The starting design was a 73-residue helical minibinder, and the modelling found no reliable way to seat it on its target, a bacterial nucleic acid-binding protein. All structures and outcomes described here were computed rather than measured, and only experiments could confirm these computational predictions.

Target sequence: MSSVIAPTPDGVDQYFWDGVARKQFLLQKCSACGALRQPPAPMCSECNALEWETQEATGRAKVYSWLVSHHPTEPDADPRIIVVLDLEEGVRFVANLVECNLADIRFGLPVELTWVEYPSMNREAPQILPQFRPTGDAA

Starting binder sequence: GLEEYFEIELLIELEYYLKNLKKPDGSKFSKDELEKIKKRFEEFANGFKDPELKEYGKQMVEYHFEELFREAQ

Backbone model:
């Protein structure tokens, strides 16, 4: 037993968090057929291949659907807008919509990636996440 | 934290994949194919960091592959 080193398995999402640390929004890409996917999965749904690599998303998307989540105990708190997005790559992603008035939300609203910092409870660097905001041009 | 929220979403997608697992041409998986695919799904479930989500994912994989192996004959 003296030479055995137990591997520390990386999480299924480690590629995503590694990308986030570099401000890269990474998708899985099937190595055999090139199909993109998010969230990660162990097998390509298009061709059943098991090998994958990463590709950086463009950060462009359109709102597919949304809901408004109200704070359960603070009636005056600003609501959170949760969106399901159609990424330009043809992949869906769930995120917060930021920098957007409720009155401006619509199906097909063009949005772009923006990195949003969230507080960390353990005094480490703040956690950032890929979120989305309107592009500013509706035409 | 936020990582745990992301792992819950992964678990939901894992169940969707397992329920809809099929070959592109519609043919059934052989037992040999299922053995290789199951191993990859087990490795995926073992990669969850939250121990309760890991255990649930492993049980999910076992449950669905029992049915797939039964049908492969």
């Amino acid at each position: 037993m003296s030479s055995v080193i137990a591997p520390t398995p990386d999480g299924v999402d480690q590629y995503f968090w590694d990308g986030v640390a570099r401000k890269q929004f990474l998708l899985q890409k099937c190595s055999a057929c090139g199909a993109l996917r998010q969230p990660p999965a162990p097998m390509c749904s298009e061709c059943n291949a098991l090998e994958w690599e990463t590709q950086e998303a463009t950060g462009r998307a359109k709102v597919y659907s949304w809901l408004v989540s109200h704070h359960p105990t603070e009636p005056d708190a600003d609501p959170r807008i949760i969106v399901v997005l159609d990424l330009e790559e043809g992949v869906r992603f769930v995120a917060n919509l930021v920098e957007c008035n409720l009155a401006d939300i619509r199906f097909g609203l063009p949005v772009e990636l923006t990195w949003v910092e969230y507080p960390s409870m353990n005094r480490e660097a703040p956690q950032i996440l890929p979120q989305f905001r309107p592009t500013g041009d509706a035409a | 934290g936020l990582e745990e929220y992301f792992e819950i979403e992964l678990l939901i997608e894992l169940e969707y994949y397992l329920k809809n697992l099929k070959k592109p041409d519609g043919s059934k998986f052989s037992k040999d194919e299922l053995e290789k695919i199951k191993k990859r799904f087990e490795e995926f479930a073992n990669g969850f960091k939250d121990p309760e989500l890991k255990e649930y994912g492993k049980q999910m994989v076992e449950y669905h592959f029992e049915e797939l192996f039964r049908e492969a004959q």

Each trial made one or more replacements in the reference, meaning the best binder up to that point.

Trial 1, p.Tyr17Gln, scored far above the starting design. The binder now settled into a defined position, with Gln17 in its first helix resting against target Met43 and hydrogen bonding to that residue's backbone. A flexible side chain ending in an amide can reach an exposed backbone group, which may have helped, although there was no dependable picture of the tyrosine for comparison. This design became the reference.

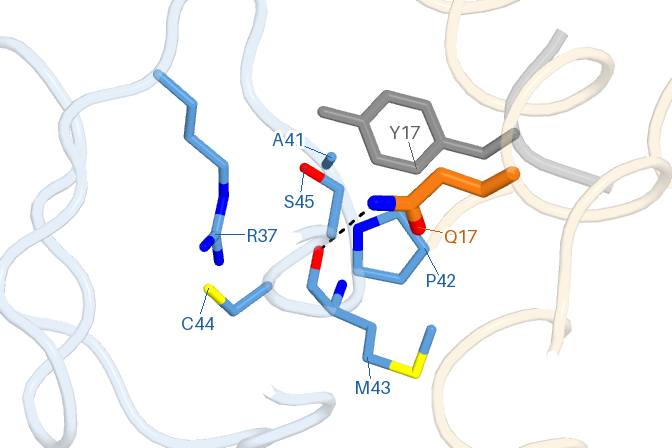
Binder p.Tyr17Gln is shown with the old side chain in gray, the new one in orange, and target residues, including Pro42, Met43 and Cys44, in blue. Only one of the repeated predictions is pictured each time, with dashes for its possible hydrogen bonds; the text goes by what most predictions agree on, which may be fewer bonds.

With p.Phe44Met in trial 2, predicted affinity fell. From the binder's second helix, Phe44 had lain against target Val12, Pro40, Ala41 and Pro42, whereas methionine reached only Val12 and Pro42. Binder Arg40 and Phe41 also lost contacts, and Leu10 traded target Pro39 for Asp13. A broad ring probably covered this nonpolar patch better than a slender chain could, and Phe44 stayed.

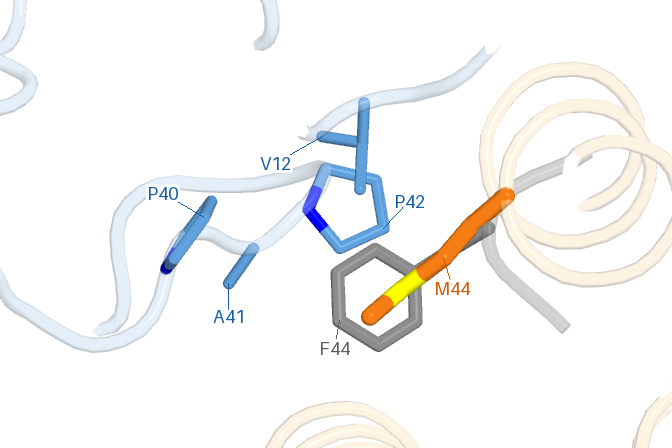
Binder p.Phe44Met is shown beside target Val12, Pro40, Ala41 and Pro42.

Trial 3 combined p.Glu9Arg + p.Phe41Val and scored far below the reference. Glu9, in the binder's first helix, had touched target Pro39 and Val94, while Phe41, in the second, had covered target Pro42 and Met43. The variant could not be placed with confidence. Shrinking the ring to valine may have removed important packing, but the charge reversal could also have been responsible.

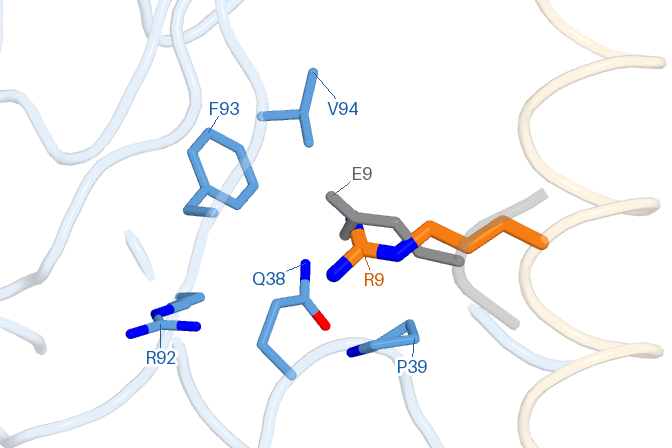
Binder p.Glu9Arg appears with target Gln38, Pro39, Arg92, Phe93 and Val94.

With p.Glu9Tyr + p.Phe41Leu in trial 4, predicted affinity fell steeply. Again the binder had no settled position, leaving no new contacts to inspect. Leucine kept position 41 hydrophobic but lacked the flat face that phenylalanine had offered target Pro42 and Met43. This trial alone could not separate that loss from the added bulk at binder position 9.

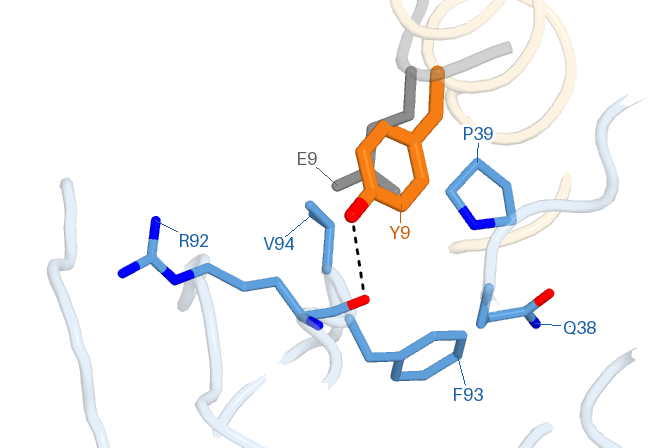
Binder p.Glu9Tyr is drawn near target Pro39, Arg92 and Val94.

In trial 5, p.Phe41Tyr + p.Lys49Leu scored far below the reference. Binder Lys49, in a loop, had made no lasting contact with the target, yet the variant lost its defined placement. One possible cause was the new hydroxyl at position 41, since a polar group is costly to bury against residues such as target Pro42 and Met43. An effect of leucine on the binder's loop could not be excluded.

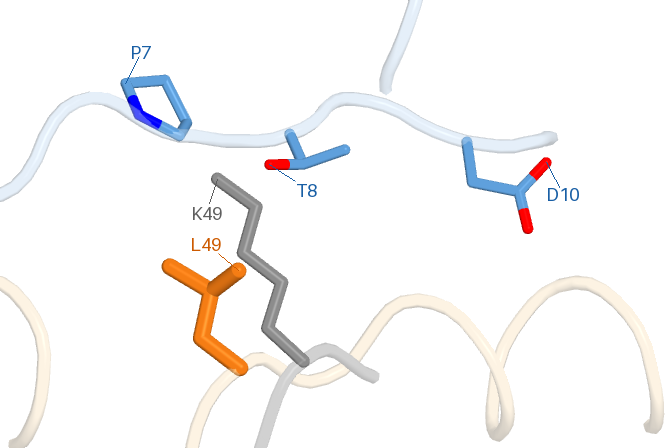
Binder p.Lys49Leu is shown with target Pro7, Thr8 and Asp10.

Trial 6 introduced p.Phe29Tyr, and predicted affinity fell. Phe29, in a binder loop, had only grazed target Asn48, and tyrosine formed a hydrogen bond to it. Elsewhere, binder Gln17 gained contact with target Pro42, while binder Glu13 parted from target Pro39. The contacts did not clearly explain the decline, though an exposed hydrogen bond often adds little because water can satisfy the same groups.

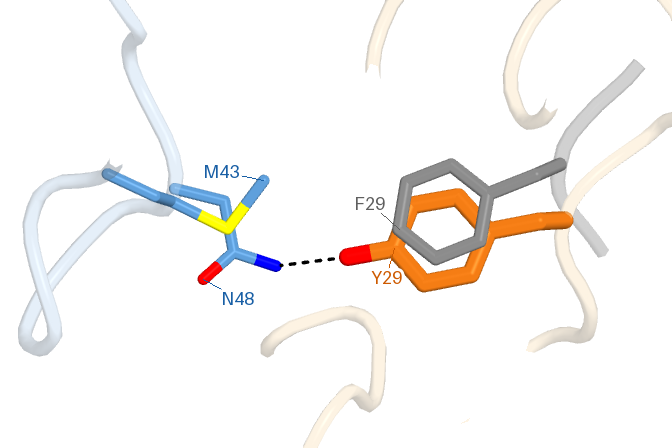
Binder p.Phe29Tyr appears beside target Met43 and Asn48.

For p.Glu3Arg + p.Met60Leu in trial 7, predicted affinity rose. Near the start of the binder's first helix, Glu3 had leaned on target Trp17. Arginine preserved that contact and added a salt bridge to target Asp13, putting a positive charge near an acidic residue. Position 60, in the binder's third helix, had no persistent target contact before or after. The salt bridge was the more visible explanation, but the pair could not apportion credit. Both replacements entered the reference.

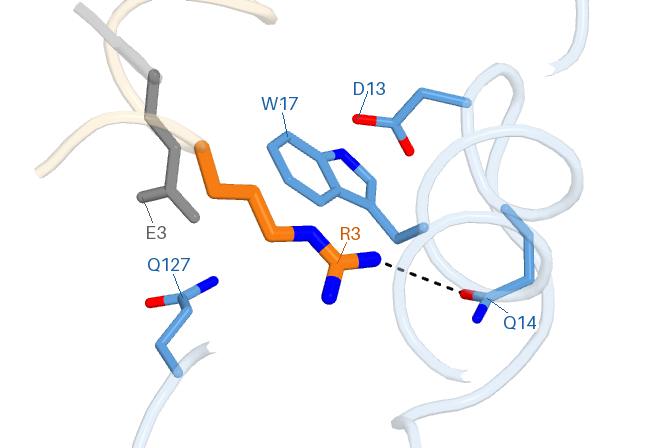
Binder p.Glu3Arg is drawn with target Asp13, Gln14, Trp17 and Gln127.

Trial 8, the reversal p.Arg3Glu, scored below the new reference. Glutamate still touched target Trp17, but the salt bridge to target Asp13 disappeared. Because binder Leu60 remained, this comparison isolated a benefit from Arg3, plausibly through its charge, without settling whether Leu60 also helped. Arg3 was retained.

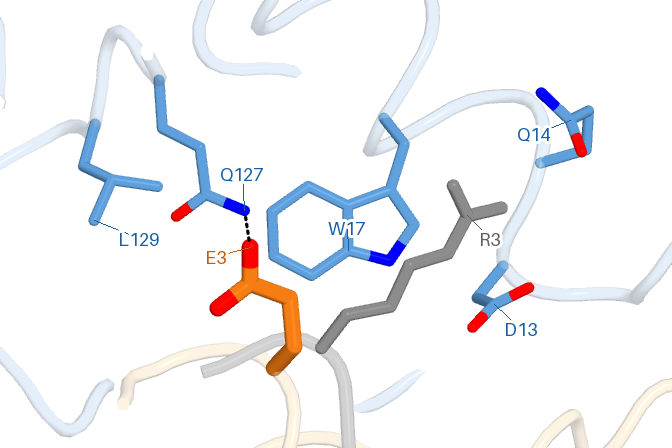
Binder p.Arg3Glu is shown among target residues including Asp13, Gln14 and Trp17.

In trial 9, p.Phe44Val brought a large fall in predicted affinity. Like methionine, valine kept contact with target Val12 and Pro42 but gave up Pro40 and Ala41. Binder Leu10 and Glu13 also drew away from target Pro39, although binder Ile37 gained target Met43. The short, branched side chain was apparently too small to span the patch, and valine is also less comfortable in a helix.

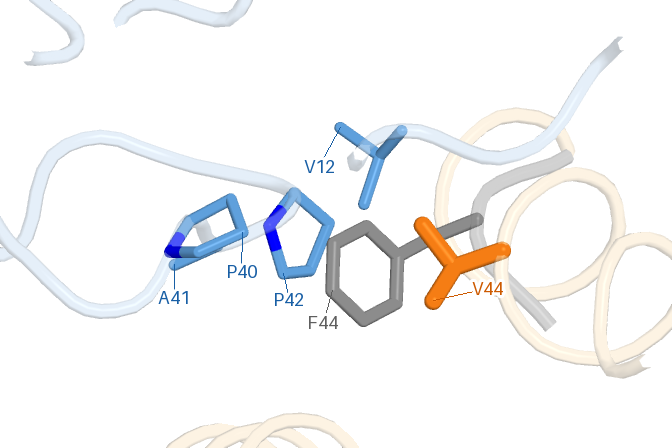
Binder p.Phe44Val appears against target Val12, Pro40, Ala41 and Pro42.

Trial 10, p.Leu10Thr, scored above the reference. In the binder's first helix, Leu10 had contacted target Asp13, Pro39 and Pro40, whereas threonine met Val12 and Pro40. New packing appeared elsewhere, with binder Leu14 on target Pro42, binder Lys36 on target Leu50, and binder Phe48 on target Val12. The smaller residue may have let the surrounding surfaces settle together more closely. Thr10 was carried forward with Gln17, Arg3 and Leu60.

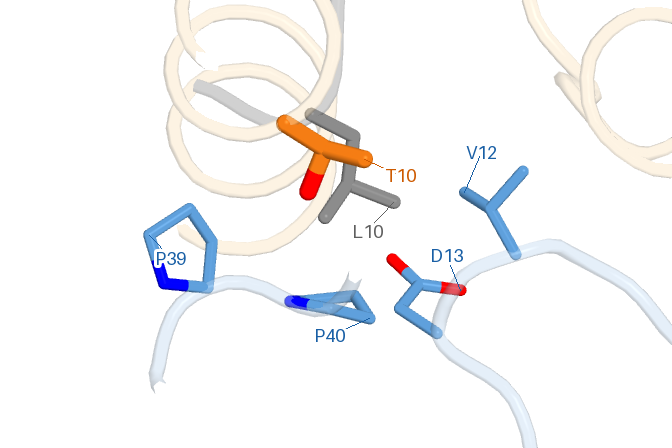
Binder p.Leu10Thr is drawn with target Val12, Asp13, Pro39 and Pro40.

After p.Phe48Tyr in trial 11, predicted affinity fell. Either ring at this binder loop position rested on target Val12, and the hydroxyl gained no hydrogen bond to the target. Binder Glu9 picked up packing against target Pro39, but the backbone of binder Lys22 lost its hydrogen bond to target Asn48. That loss, or extra polarity beside a valine, may have accounted for the result.

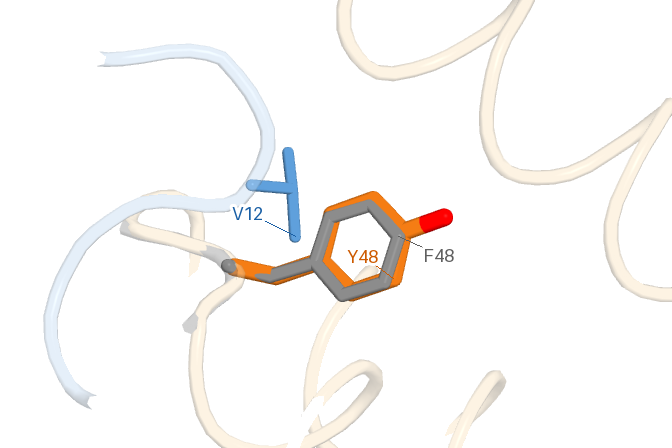
Binder p.Phe48Tyr is shown next to target Val12.

Trial 12 paired p.Leu2Val + p.Phe44Tyr and scored far below the reference. Valine, at the tip of the binder's first helix, maintained leucine's contact with target Trp17. Binder Tyr44 kept the phenylalanine's packing partners and added a hydrogen bond to the backbone of target Ala41. These contacts did not explain so large a drop. Stripping water from the hydroxyl might have cost more than the bond returned, but neither replacement was tested alone.

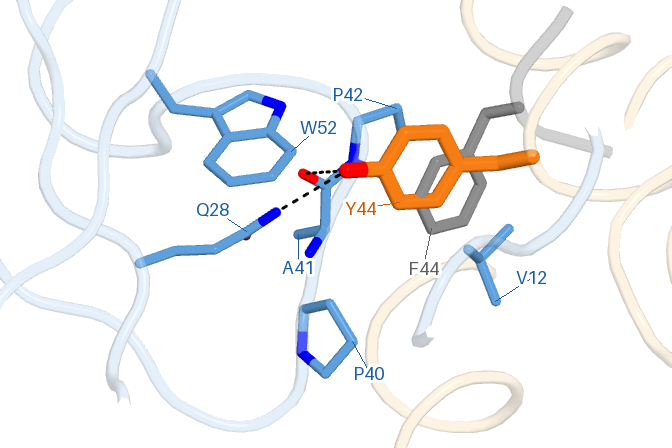
Binder p.Phe44Tyr appears among target residues including Val12, Pro40, Ala41 and Pro42.

In trial 13, p.Leu2Glu left predicted affinity essentially unchanged. Binder Leu2 had packed against target Trp17, which glutamate only brushed. That packing therefore seemed to contribute little, as is common at the rim of an interface. With no gain, the reference kept Leu2.

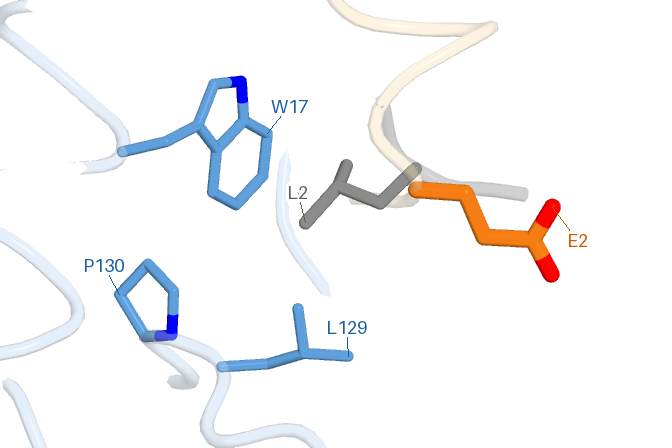
Binder p.Leu2Glu is drawn beside target Trp17, Leu129 and Pro130.

With p.Pro24Tyr + p.Phe44Leu in trial 14, predicted affinity fell sharply. Binder Pro24 had sat against target Cys47, while tyrosine in that loop found no stable partner. Binder Leu44 touched target Val12, Asp13 and Pro42 but missed Pro40 and Ala41. The binder's first helix gained contacts with target Ile82, Phe93 and Pro39, yet its Phe6 left target Gln38 and its Thr10 left target Val12 and Pro40. Central packing seemed to have been traded for less useful contacts, with either replacement possibly to blame.

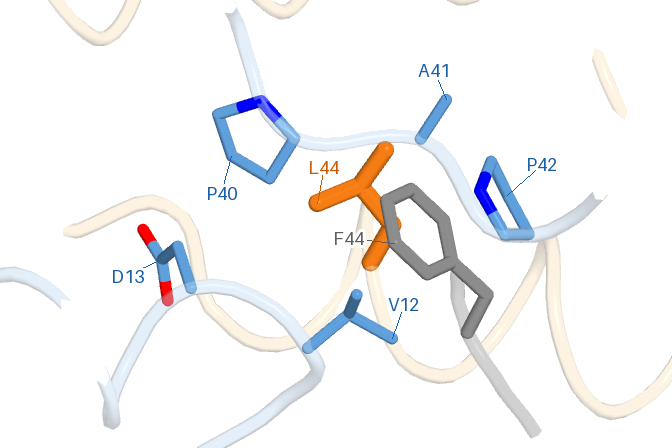
Binder p.Phe44Leu is shown with target Val12, Asp13, Pro40, Ala41 and Pro42.

Trial 15, p.Leu2Glu + p.Phe44Tyr, scored below the reference. Binder Glu2 exchanged packing on target Trp17 for a salt bridge to target Arg80. Binder Tyr44 hydrogen bonded to the backbones of target Pro40 and Ala41 but no longer packed against Pro40. Since Glu2 alone had been neutral, tyrosine was the likelier cause, suggesting that this site preferred a plain nonpolar ring even when a hydroxyl could find partners.

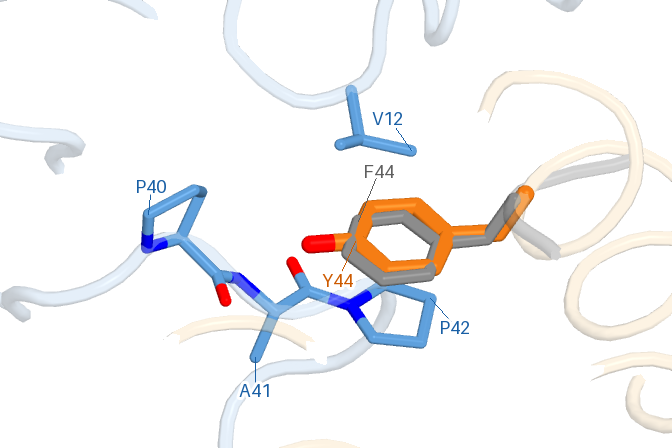
Binder p.Phe44Tyr is drawn against target Val12, Pro40, Ala41 and Pro42.

The pair p.Glu9Tyr + p.Phe29Leu in trial 16 scored about level with the reference and was not adopted. Binder Glu9 had been skimming target Pro39, and tyrosine lay against target Val94 instead. Binder Leu29 made less contact with target Asn48 than phenylalanine had. Binder Leu2 and Pro24 gained contacts, while Lys36 lost target Leu50, so small effects may have cancelled. Tolerance of Tyr9 here pointed toward Leu41 as the problem in trial 4, although the surrounding sequence differed.

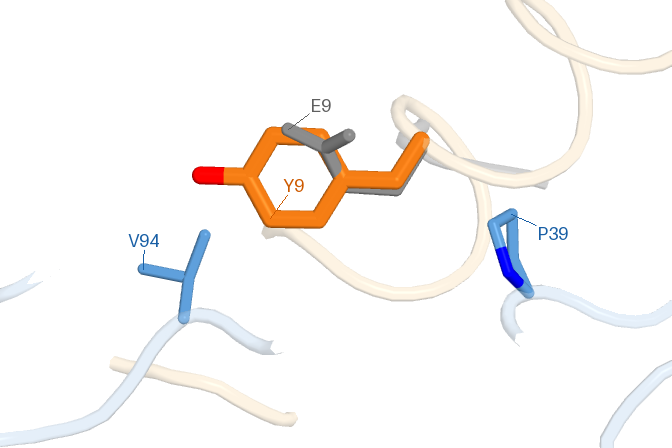
Binder p.Glu9Tyr appears with target Pro39 and Val94.

Trial 17 made the replacement p.Gly47Tyr, and predicted affinity fell a long way. At the end of the binder's second helix, Gly47 had formed a backbone-to-backbone hydrogen bond with target Val12. Tyrosine lost it and lay against target Pro9 and Gly11. The bond from binder Lys22 to target Asn48 also vanished, though binder Arg40 gained one to the backbone of target Pro42. Having no side chain probably allowed glycine to bring the two main chains close together.

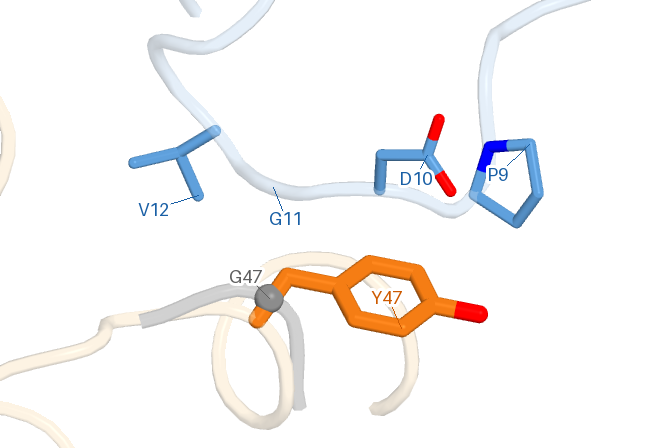
Binder p.Gly47Tyr is shown beside target Pro9, Asp10, Gly11 and Val12.

Trial 18 introduced p.Gln17Phe, and predicted affinity held roughly steady. The ring gave up glutamine's hydrogen bond to target Met43 but spread across target Ala41, Met43, Cys44 and Ser45. Binder Leu21 lost target Met43, and binder Pro24 gained target Asn48. Wider packing may have offset the missing bond. Aromatic bulk alone thus seemed an unlikely explanation for the original Tyr17's poor showing, which might have reflected its hydroxyl or the earlier sequence around it. Gln17 remained.

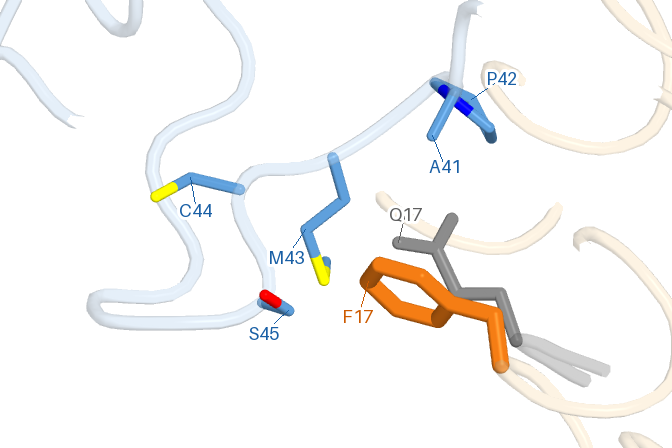
Binder p.Gln17Phe is drawn with target Ala41, Pro42, Met43, Cys44 and Ser45.

In trial 19, p.Phe41Trp + p.Gly47Met scored below the reference. Binder Trp41 still covered target Pro42 and Met43, while Met47 touched target Gly11 and Val12 without glycine's backbone bond. Binder Leu14 lost target Pro42, and binder Gln17 lost its bond to target Met43. A close approach between the like charges of binder Glu7 and target Asp13 was relieved, apparently without compensating. The result echoed trial 17, although tryptophan's share was unknown.

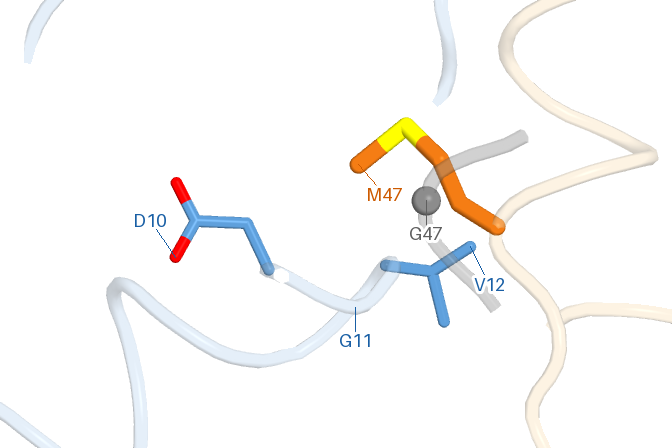
Binder p.Gly47Met appears near target Asp10, Gly11 and Val12.

The best design overall was the reference established in trial 10, carrying p.Glu3Arg + p.Leu10Thr + p.Tyr17Gln + p.Met60Leu. It scored far above the start and had a confidently modelled interface.

Final binder sequence: GLREYFEIETLIELEYQLKNLKKPDGSKFSKDELEKIKKRFEEFANGFKDPELKEYGKQLVEYHFEELFREAQ

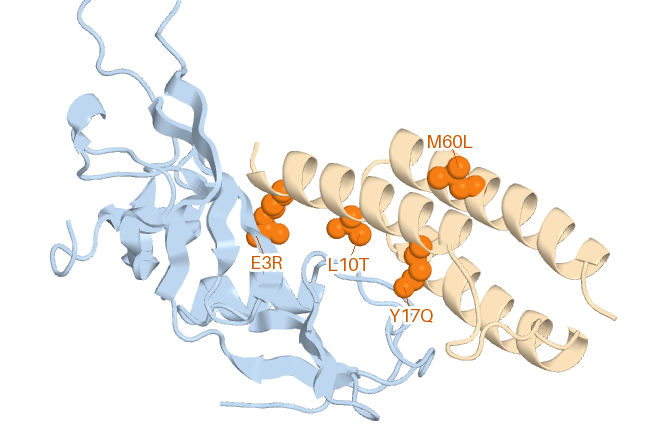
The whole final complex is shown with the target in pale blue, the binder in pale orange, and side chains that differ from the start as orange spheres.

Taken together, the predictions favored a binder that fitted closely over target Val12 and the largely nonpolar loop from Pro39 to Met43. Binder Phe44 and Phe41 lay at the heart of that surface. Every variant that altered either scored lower, although Phe41 was only changed alongside other residues. Binder Phe48 was preferred to tyrosine against target Val12, and Gly47 allowed a backbone bond to the same residue. Binder Phe6 reached from target Phe16 and Trp17 to Pro40 but was never varied.

Along the binder's first helix, the predictions favored threonine over leucine at position 10, and either glutamine or phenylalanine at position 17 against target Met43. Arginine was preferred to glutamate at position 3, although the final model showed only its packing on target Trp17, without the salt bridge to Asp13. Binder positions 2 and 9 appeared more tolerant, and no separate benefit was established for Leu60. The changes to avoid, by these estimates, were trading the central rings for aliphatic side chains, putting bulk at position 47, and adding hydroxyls to the phenylalanines tested, even where doing so created a hydrogen bond.